A minibinder against a MIP18 family-like protein

The target is a MIP18 family-like domain-containing protein from Chromatiaceae, and the binder is a helical protein of 75 residues. All structures here are computed, and every effect described comes from a prediction of the interface, not a measurement.

Target sequence: MSESTLNQDEIIVALHEVIDPEAGVSIVDLGLIYHIQMYERRIDIRMTMTTPACPLHESIRAEIKAAIGRCLPEISEVSVELVWDPPWHPDRMSERAKRQLGWFGR

Starting binder: HPSYLEMRLKIYRLLGRLVKEGRTFEEFEEEYFRLVEREAGGDERMKEYFREYFERYREYMRRYYEREKEKARRQ

Predicted complex (target, then binder):
Amino acid sequence: MSESTLNQDEIIVALHEVIDPEAGVSIVDLGLIYHIQMYERRIDIRMTMTTPACPLHESIRAEIKAAIGRCLPEISEVSVELVWDPPWHPDRMSERAKRQLGWFGR
Amino acid sequence: HPSYLEMRLKIYRLLGRLVKEGRTFEEFEEEYFRLVEREAGGDERMKEYFREYFERYREYMRRYYEREKEKARRQ
């Protein structure tokens, strides 16, 4: 029960360390993470971005890998796939991010 | 000039406003392109990106627009 839940929670905590510099909130709060799949020694992350700027994509990808490496040292491989379907939507943001970015429409 | 994130928020605020006004998706399409031209200013890369974005995701946006109109009628 707890080990599986803790591992996923630890991944989410690690991902919260990664801040989108355009938004000023974590990539989790911005709603950029679409799917996390954990295998024995590998984590696959599928996510999107709100900007087309490739250098930012590379920087965020590197930060994700570093954060997971610190939090889950038993993981030998982290794969981050950037996807664009479905397109990002503001409703994916956490309530905290919505308040910080002024998104009140539901 | 806005960031890409800020442009996305402006676009969805426009969408919400037009849904409440009972406008058609085609009217939203017209206003979308006017918003991009106006708000991106002289940033031609941003204009090109959001023009291509609408063409790429037109059907997604149409479905979303119609869902939002339906919600507004039920509320």

The binder lays its first and third helices against a surface made mostly of loops. On the first helix, Tyr4, Leu5 and Arg8 gather around target Thr50 to Pro52 and Trp88, while Leu9, Tyr12 and Arg13 meet target His89, Pro90, Gly102 and Trp103. On the third, Tyr49 rests on target Pro52, and Tyr53, Tyr57 and Tyr60 surround target Pro87. Each design mutates the incumbent, the best binder so far, and its mutations carry forward only if it improves on that binder.

Design 1. In this model, mutating leucine 9 to isoleucine appears to leave the binder worse at binding the target. Leu9 packs against target Pro90, whereas Ile9 only grazes target Trp88, Leu101 and Trp103. Isoleucine branches closer to the backbone, and in this setting that shape seems to give up one contact without securing another.

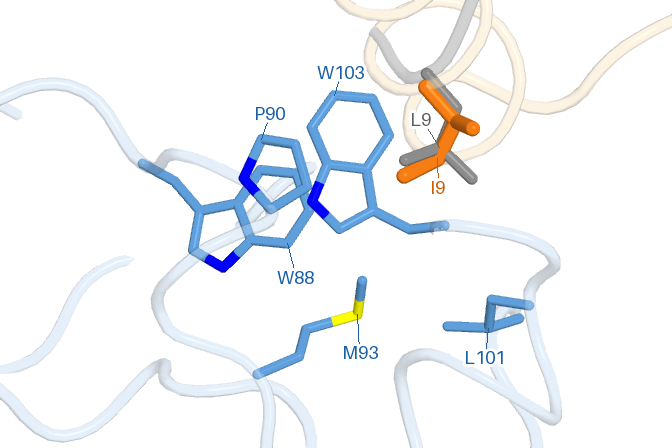
Leucine 9 to isoleucine near target Trp88, Pro90, Leu101 and Trp103, with the old side chain gray, the new one orange and target residues blue. Each close-up shows one of several predicted models, with close polar atoms joined by dashes; the discussion ignores those that don't recur across predictions.

Design 2. Introducing glutamate 30 to arginine, alanine 40 to valine and lysine 71 to arginine leaves the predicted affinity about the same. The first two lie in the second helix and the last in the third. None has a lasting contact with the target before or after, and the incumbent stays.

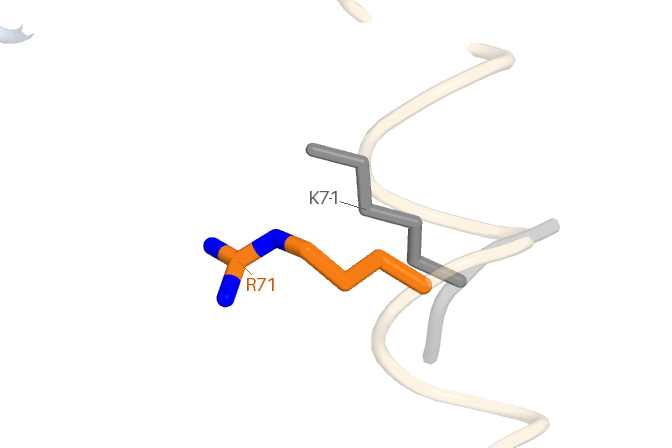
Lysine 71 to arginine, with no target residue close enough to draw.

Design 3. Relative to the incumbent, arginine 8 to aspartate with tyrosine 12 to methionine greatly weakens the predicted association. The model can no longer place the binder reliably. Arg8 had hydrogen-bonded to the backbone of target Thr50 and lain against Trp88, while Tyr12 had covered target His89, Pro90 and Trp103. Aspartate is short and acidic, and methionine lacks a ring, so either could be responsible.

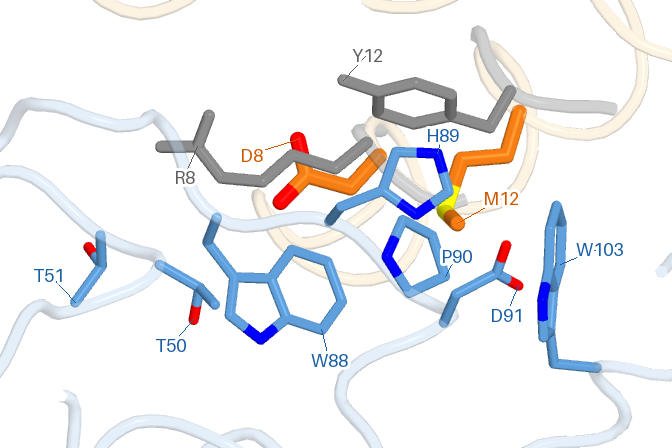
Arginine 8 to aspartate and tyrosine 12 to methionine, overlaid on the incumbent's pose near target Thr50, Trp88, His89 and Trp103.

Design 4. With glutamate 6 to methionine and arginine 45 to glutamate, the modelled complex strengthens. Neither position, in the first and third helices respectively, touches the target steadily in either form, so the contacts do not explain the gain. Both mutations enter the incumbent.

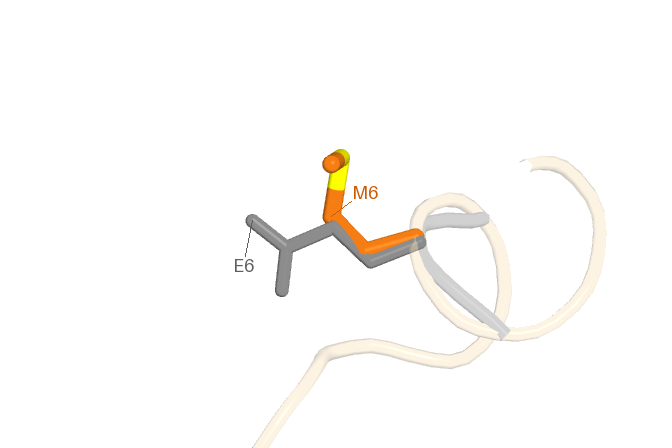
Glutamate 6 to methionine, with no target residue within drawing range.

Design 5. In this model, tyrosine 64 to glutamate appears to make the binder better at binding the target. In the third helix of the incumbent, Tyr64 packs against target His89 and hydrogen-bonds to it. Glu64 does both too, and binder Leu9 gains contact with target Trp88. A carboxylate is a good partner for histidine, though the benefit may instead come from a small shift in how the binder sits. This design becomes the incumbent.

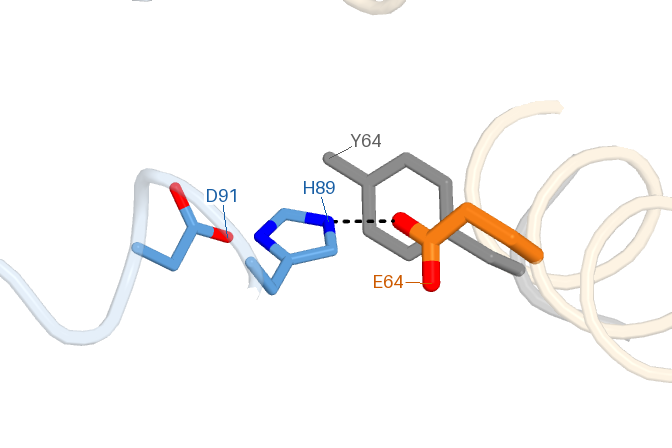
Tyrosine 64 to glutamate beside target His89 and Asp91.

Design 6. Introducing tyrosine 4 to lysine and tyrosine 49 to leucine sharply lowers the predicted affinity, and no dependable binding arrangement emerges. Both tyrosines had rested on target Pro52, with Tyr4 also touching Thr51. Aromatic rings pack well against proline, and removing both probably leaves this end of the site poorly held.

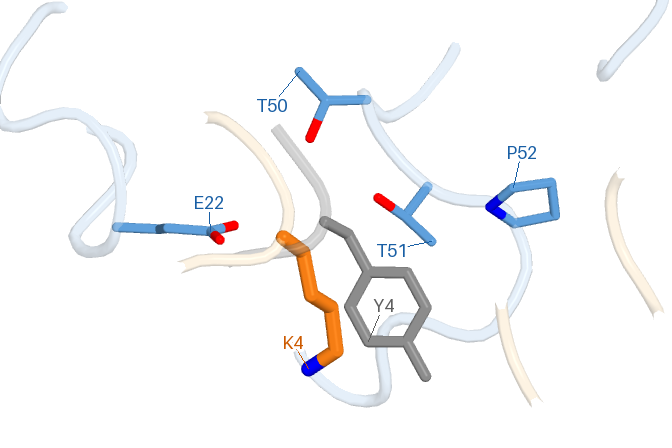
Tyrosine 4 to lysine near target Glu22, Thr51 and Pro52.

Design 7. Against the incumbent, leucine 9 to tyrosine with glutamate 64 to alanine greatly weakens the modelled association. The binder's position becomes uncertain. Leu9 had fitted among target Trp88, Pro90 and Trp103, where tyrosine may be too bulky, and alanine cannot supply Glu64's hydrogen bond to target His89. The two effects cannot be separated.

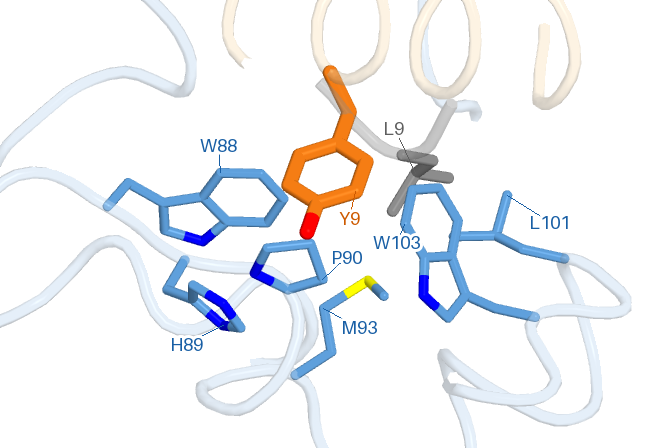
Leucine 9 to tyrosine among target Trp88, Pro90 and Trp103.

Design 8. With arginine 8 to tyrosine and glutamate 64 to tyrosine, the predicted complex weakens greatly. Tyr8 still lies against target Thr50 and Trp88 but makes no hydrogen bond to the Thr50 backbone. Tyr64 keeps its hold on target His89, yet reverses the favorable mutation of design 5. Binder Leu9 also parts from target Trp88, and binder Tyr57 from target Asp85, suggesting a looser fit overall.

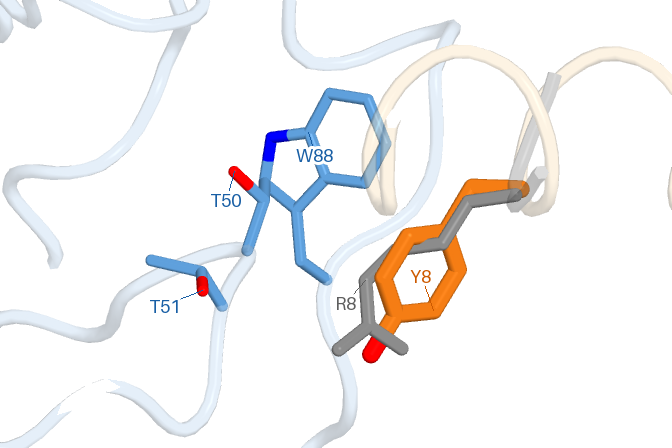
Arginine 8 to tyrosine beside target Thr50, Thr51 and Trp88.

Design 9. In this model, tyrosine 12 to leucine appears to leave the binder far worse at binding the target. This one mutation is enough to make the docking unreliable. Leucine is hydrophobic, but it presumably cannot replace the broad, flat ring that spans target His89, Pro90 and Trp103.

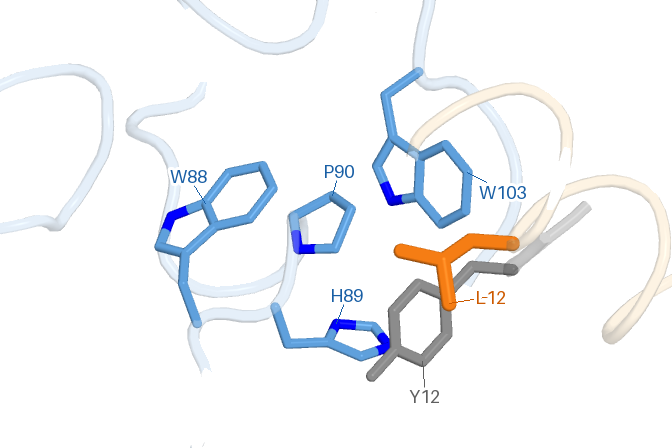
Tyrosine 12 to leucine near target His89, Pro90 and Trp103.

Design 10. Introducing tyrosine 57 to arginine lowers the expected affinity by a large margin. Arg57 preserves the hydrogen bond to the backbone of target Trp84 but no longer packs against Asp85 and Pro87. Binder Glu64 also loses target His89, and binder Leu9 loses target Trp88. The hydrogen bond alone appears insufficient, and the ring may help seat the rest of the interface.

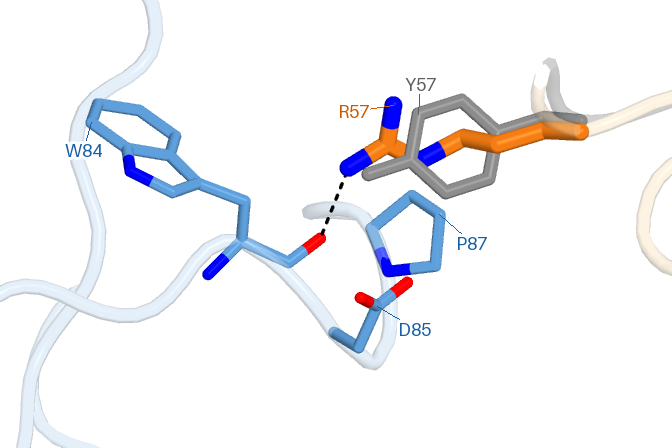
Tyrosine 57 to arginine beside target Trp84, Asp85 and Pro87.

Design 11. Relative to the incumbent, arginine 8 to lysine, leucine 9 to isoleucine and lysine 71 to arginine together strengthen the predicted association. Lys8 retains the backbone hydrogen bond to target Thr50 and the packing on Trp88. Ile9 keeps target Trp88 but gives up Pro90 and Trp103, and Arg71 now leans on target Arg106 despite their like charges. Binder Arg13 and Tyr57 lose contact with target Trp103 and Asp85, respectively. The contacts offer no clear reason for the gain, and Ile9 was unfavorable alone in design 1, so context seems to matter. All three mutations carry forward.

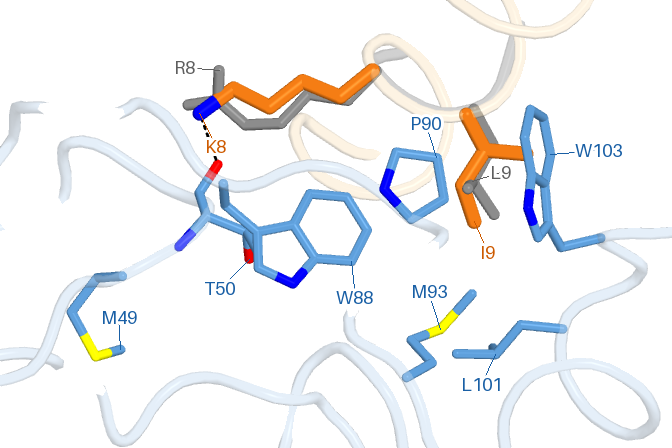
Arginine 8 to lysine and leucine 9 to isoleucine near target Thr50, Trp88, Pro90 and Trp103.

Design 12. With tyrosine 49 to tryptophan, tyrosine 57 to phenylalanine and tyrosine 60 to threonine, the modelled complex becomes much weaker. Trp49 still meets target Pro52, and Phe57 and Thr60 still meet target Pro87. However, Phe57, lacking a hydroxyl, touches target Trp84 without hydrogen-bonding to it, and binder Glu68 loses a salt bridge to target Arg106. These polar losses may outweigh a regained contact between binder Arg13 and target Trp103.

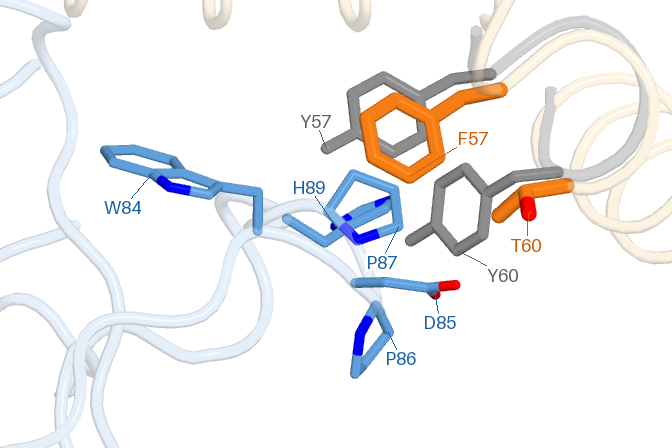
Tyrosine 57 to phenylalanine and tyrosine 60 to threonine near target Trp84, Asp85 and Pro87.

Design 13. In this model, lysine 8 to leucine with glutamate 64 to leucine appears to leave the binder no better or worse at binding the target. Leu8 trades the hydrogen bond to target Thr50 for packing against it, and keeps Trp88. Leu64 only brushes target His89 and forfeits the salt bridge Glu64 makes with target Arg106, but also removes a negative charge near target Asp91. Gains and losses may cancel, and neither position's polar bonds seem indispensable. The incumbent stays.

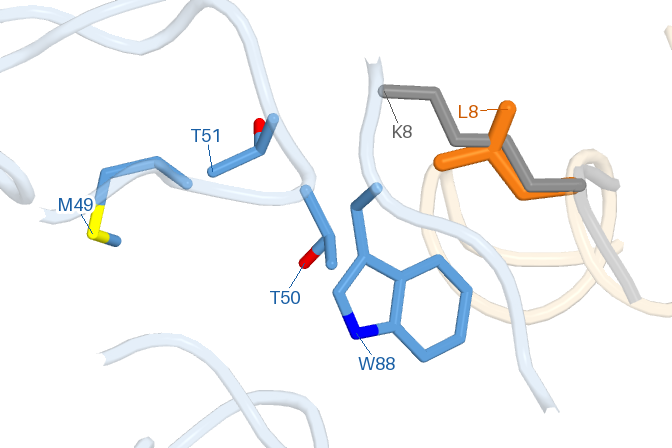
Lysine 8 to leucine beside target Thr50 and Trp88.

Design 14. Introducing tyrosine 4 to serine, lysine 8 to histidine and tyrosine 53 to leucine greatly reduces the predicted affinity. The model settles on no trustworthy complex. The mutations remove rings from target Pro52 and Pro87 and shorten the side chain that reached target Thr50, so no single cause can be assigned.

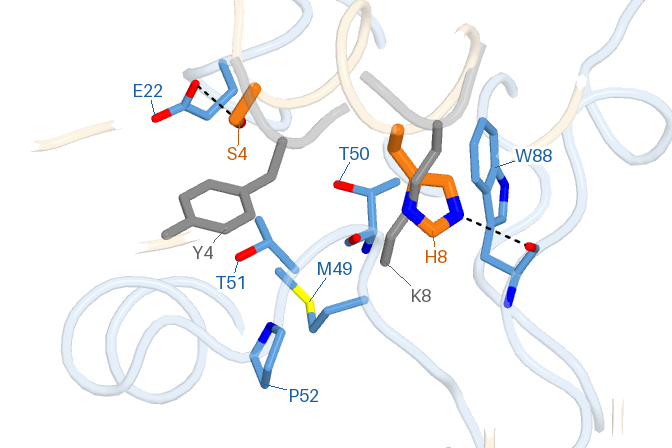
Tyrosine 4 to serine and lysine 8 to histidine near target Glu22, Thr50, Pro52 and Trp88.

Design 15. Compared with the incumbent, tyrosine 12 to serine greatly weakens the computed association, leaving the binder without a well-defined position. Serine offers a hydroxyl but little surface for target His89, Pro90 and Trp103. Together with design 9, this suggests that neither a hydroxyl nor a hydrophobic chain can stand in for the ring.

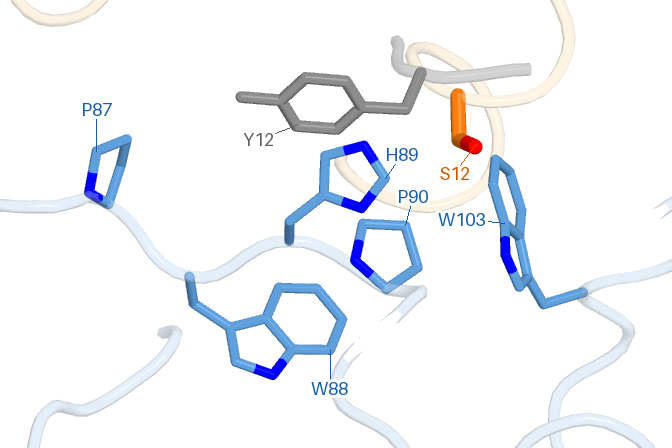
Tyrosine 12 to serine, overlaid on the incumbent's pose near target His89, Pro90 and Trp103.

Design 16. With lysine 8 to arginine and glutamate 64 to aspartate, the predicted complex weakens. Arg8 keeps the hydrogen bond to target Thr50 and packs against Thr50 and Trp88. Asp64, one carbon shorter than glutamate, retains the salt bridge to target Arg106 but loses His89. That loss may contribute, although design 13 tolerates a similar one, and the return to arginine could matter too.

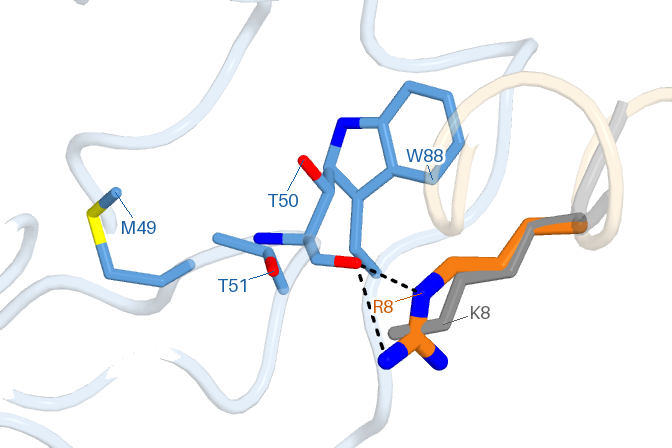
Lysine 8 to arginine beside target Thr50 and Trp88.

Design 17. In this model, tyrosine 49 to serine with glutamate 64 to tryptophan appears to leave the binder much worse at binding the target. No convincing placement is found. Serine is probably too small to cover target Pro52, while tryptophan may crowd the space beside target His89 and Arg106.

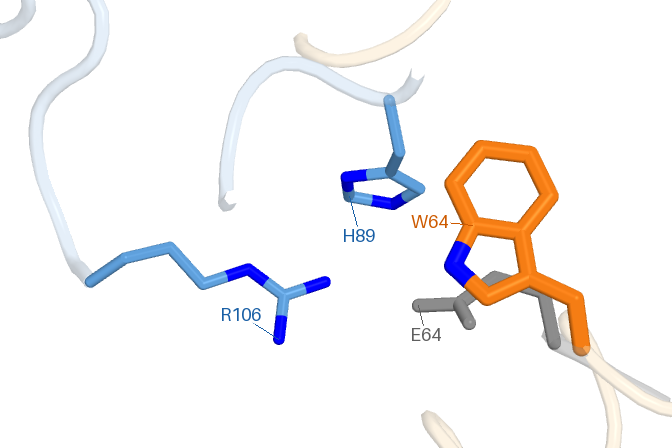
Glutamate 64 to tryptophan, overlaid on the incumbent's pose near target His89 and Arg106.

Design 18. Introducing serine 3 to glutamate and tyrosine 57 to phenylalanine lowers the predicted affinity. Ser3, in the loop before the first helix, touches target Glu22, whereas Glu3 does not, perhaps because the two acids repel. Phe57 packs against target Trp84 and Pro87 but again lacks the backbone hydrogen bond. Either loss could account for the decline.

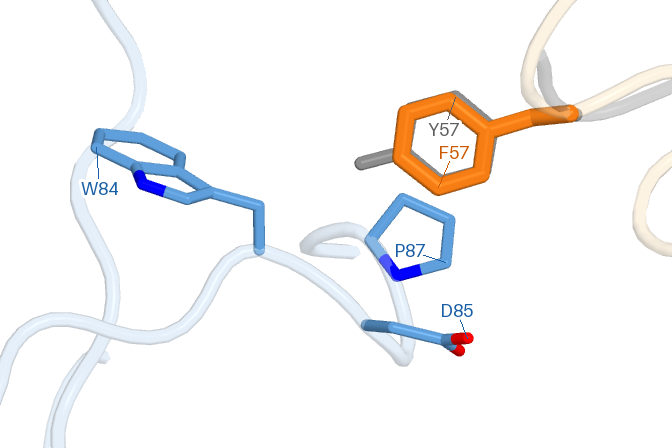
Tyrosine 57 to phenylalanine beside target Trp84, Asp85 and Pro87.

Design 19. Relative to the incumbent, tyrosine 4 to glutamine, leucine 5 to glutamate and glutamate 64 to asparagine greatly weaken the modelled association, and the docking becomes uncertain. Leu5 had nestled among target Glu22, Ala23, Leu30, Thr50, Trp88 and Leu101, a largely nonpolar patch where a charge would likely be costly. The ring on target Pro52 and the acid beside target Arg106 also disappear, so the cause may be shared.

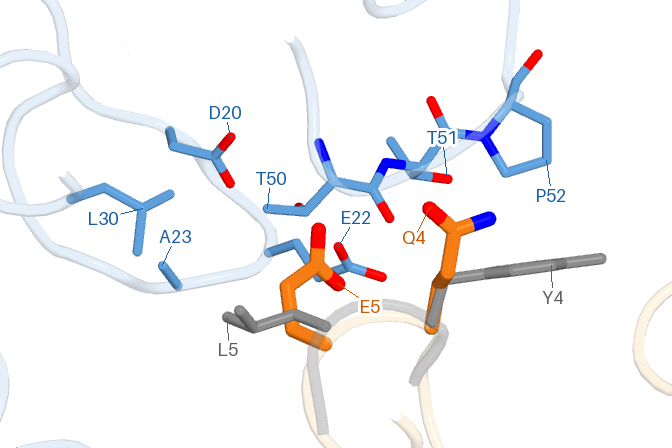
Tyrosine 4 to glutamine and leucine 5 to glutamate, overlaid on the incumbent's pose near target Glu22, Ala23, Leu30 and Pro52.

The best binder overall is design 11, which is predicted to bind far better than the starting design, through a confidently modelled interface. It differs from the start at Met6, Lys8, Ile9, Glu45, Glu64 and Arg71.

Final binder: HPSYLMMKIKIYRLLGRLVKEGRTFEEFEEEYFRLVEREAGGDEEMKEYFREYFERYREYMRREYEREKERARRQ

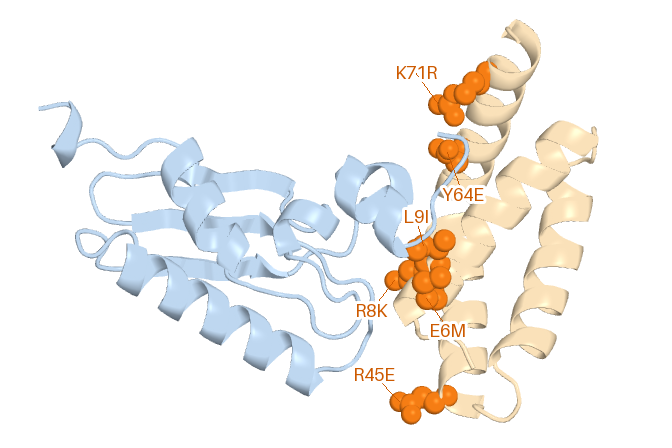
The final complex, with the target pale blue, the binder pale orange and side chains that differ from the start as orange spheres.

The predictions favor a binder that covers this target's proline-rich loops with aromatic rings. The clearest cases are Tyr12, over target His89, Pro90 and Trp103, and Tyr57, which both packs on target Pro87 and hydrogen-bonds to the Trp84 backbone. Tyrosines 4 and 49 at target Pro52, and 53 and 60 at target Pro87, also look worth keeping, though they are changed only in combinations. Binder positions 5 and 9 suit medium-sized aliphatic side chains beside target Trp88. Position 8 favors lysine reaching the target Thr50 backbone, and position 64 favors glutamate between target His89 and Arg106, although leucine at both together is tolerated. Binder Glu68 adds a salt bridge to target Arg106. The predictions argue most firmly against removing the ring at 12 or 57 and, more tentatively, against acids at 3, 5 or 8 and bulky aromatics at 8, 9 or 64.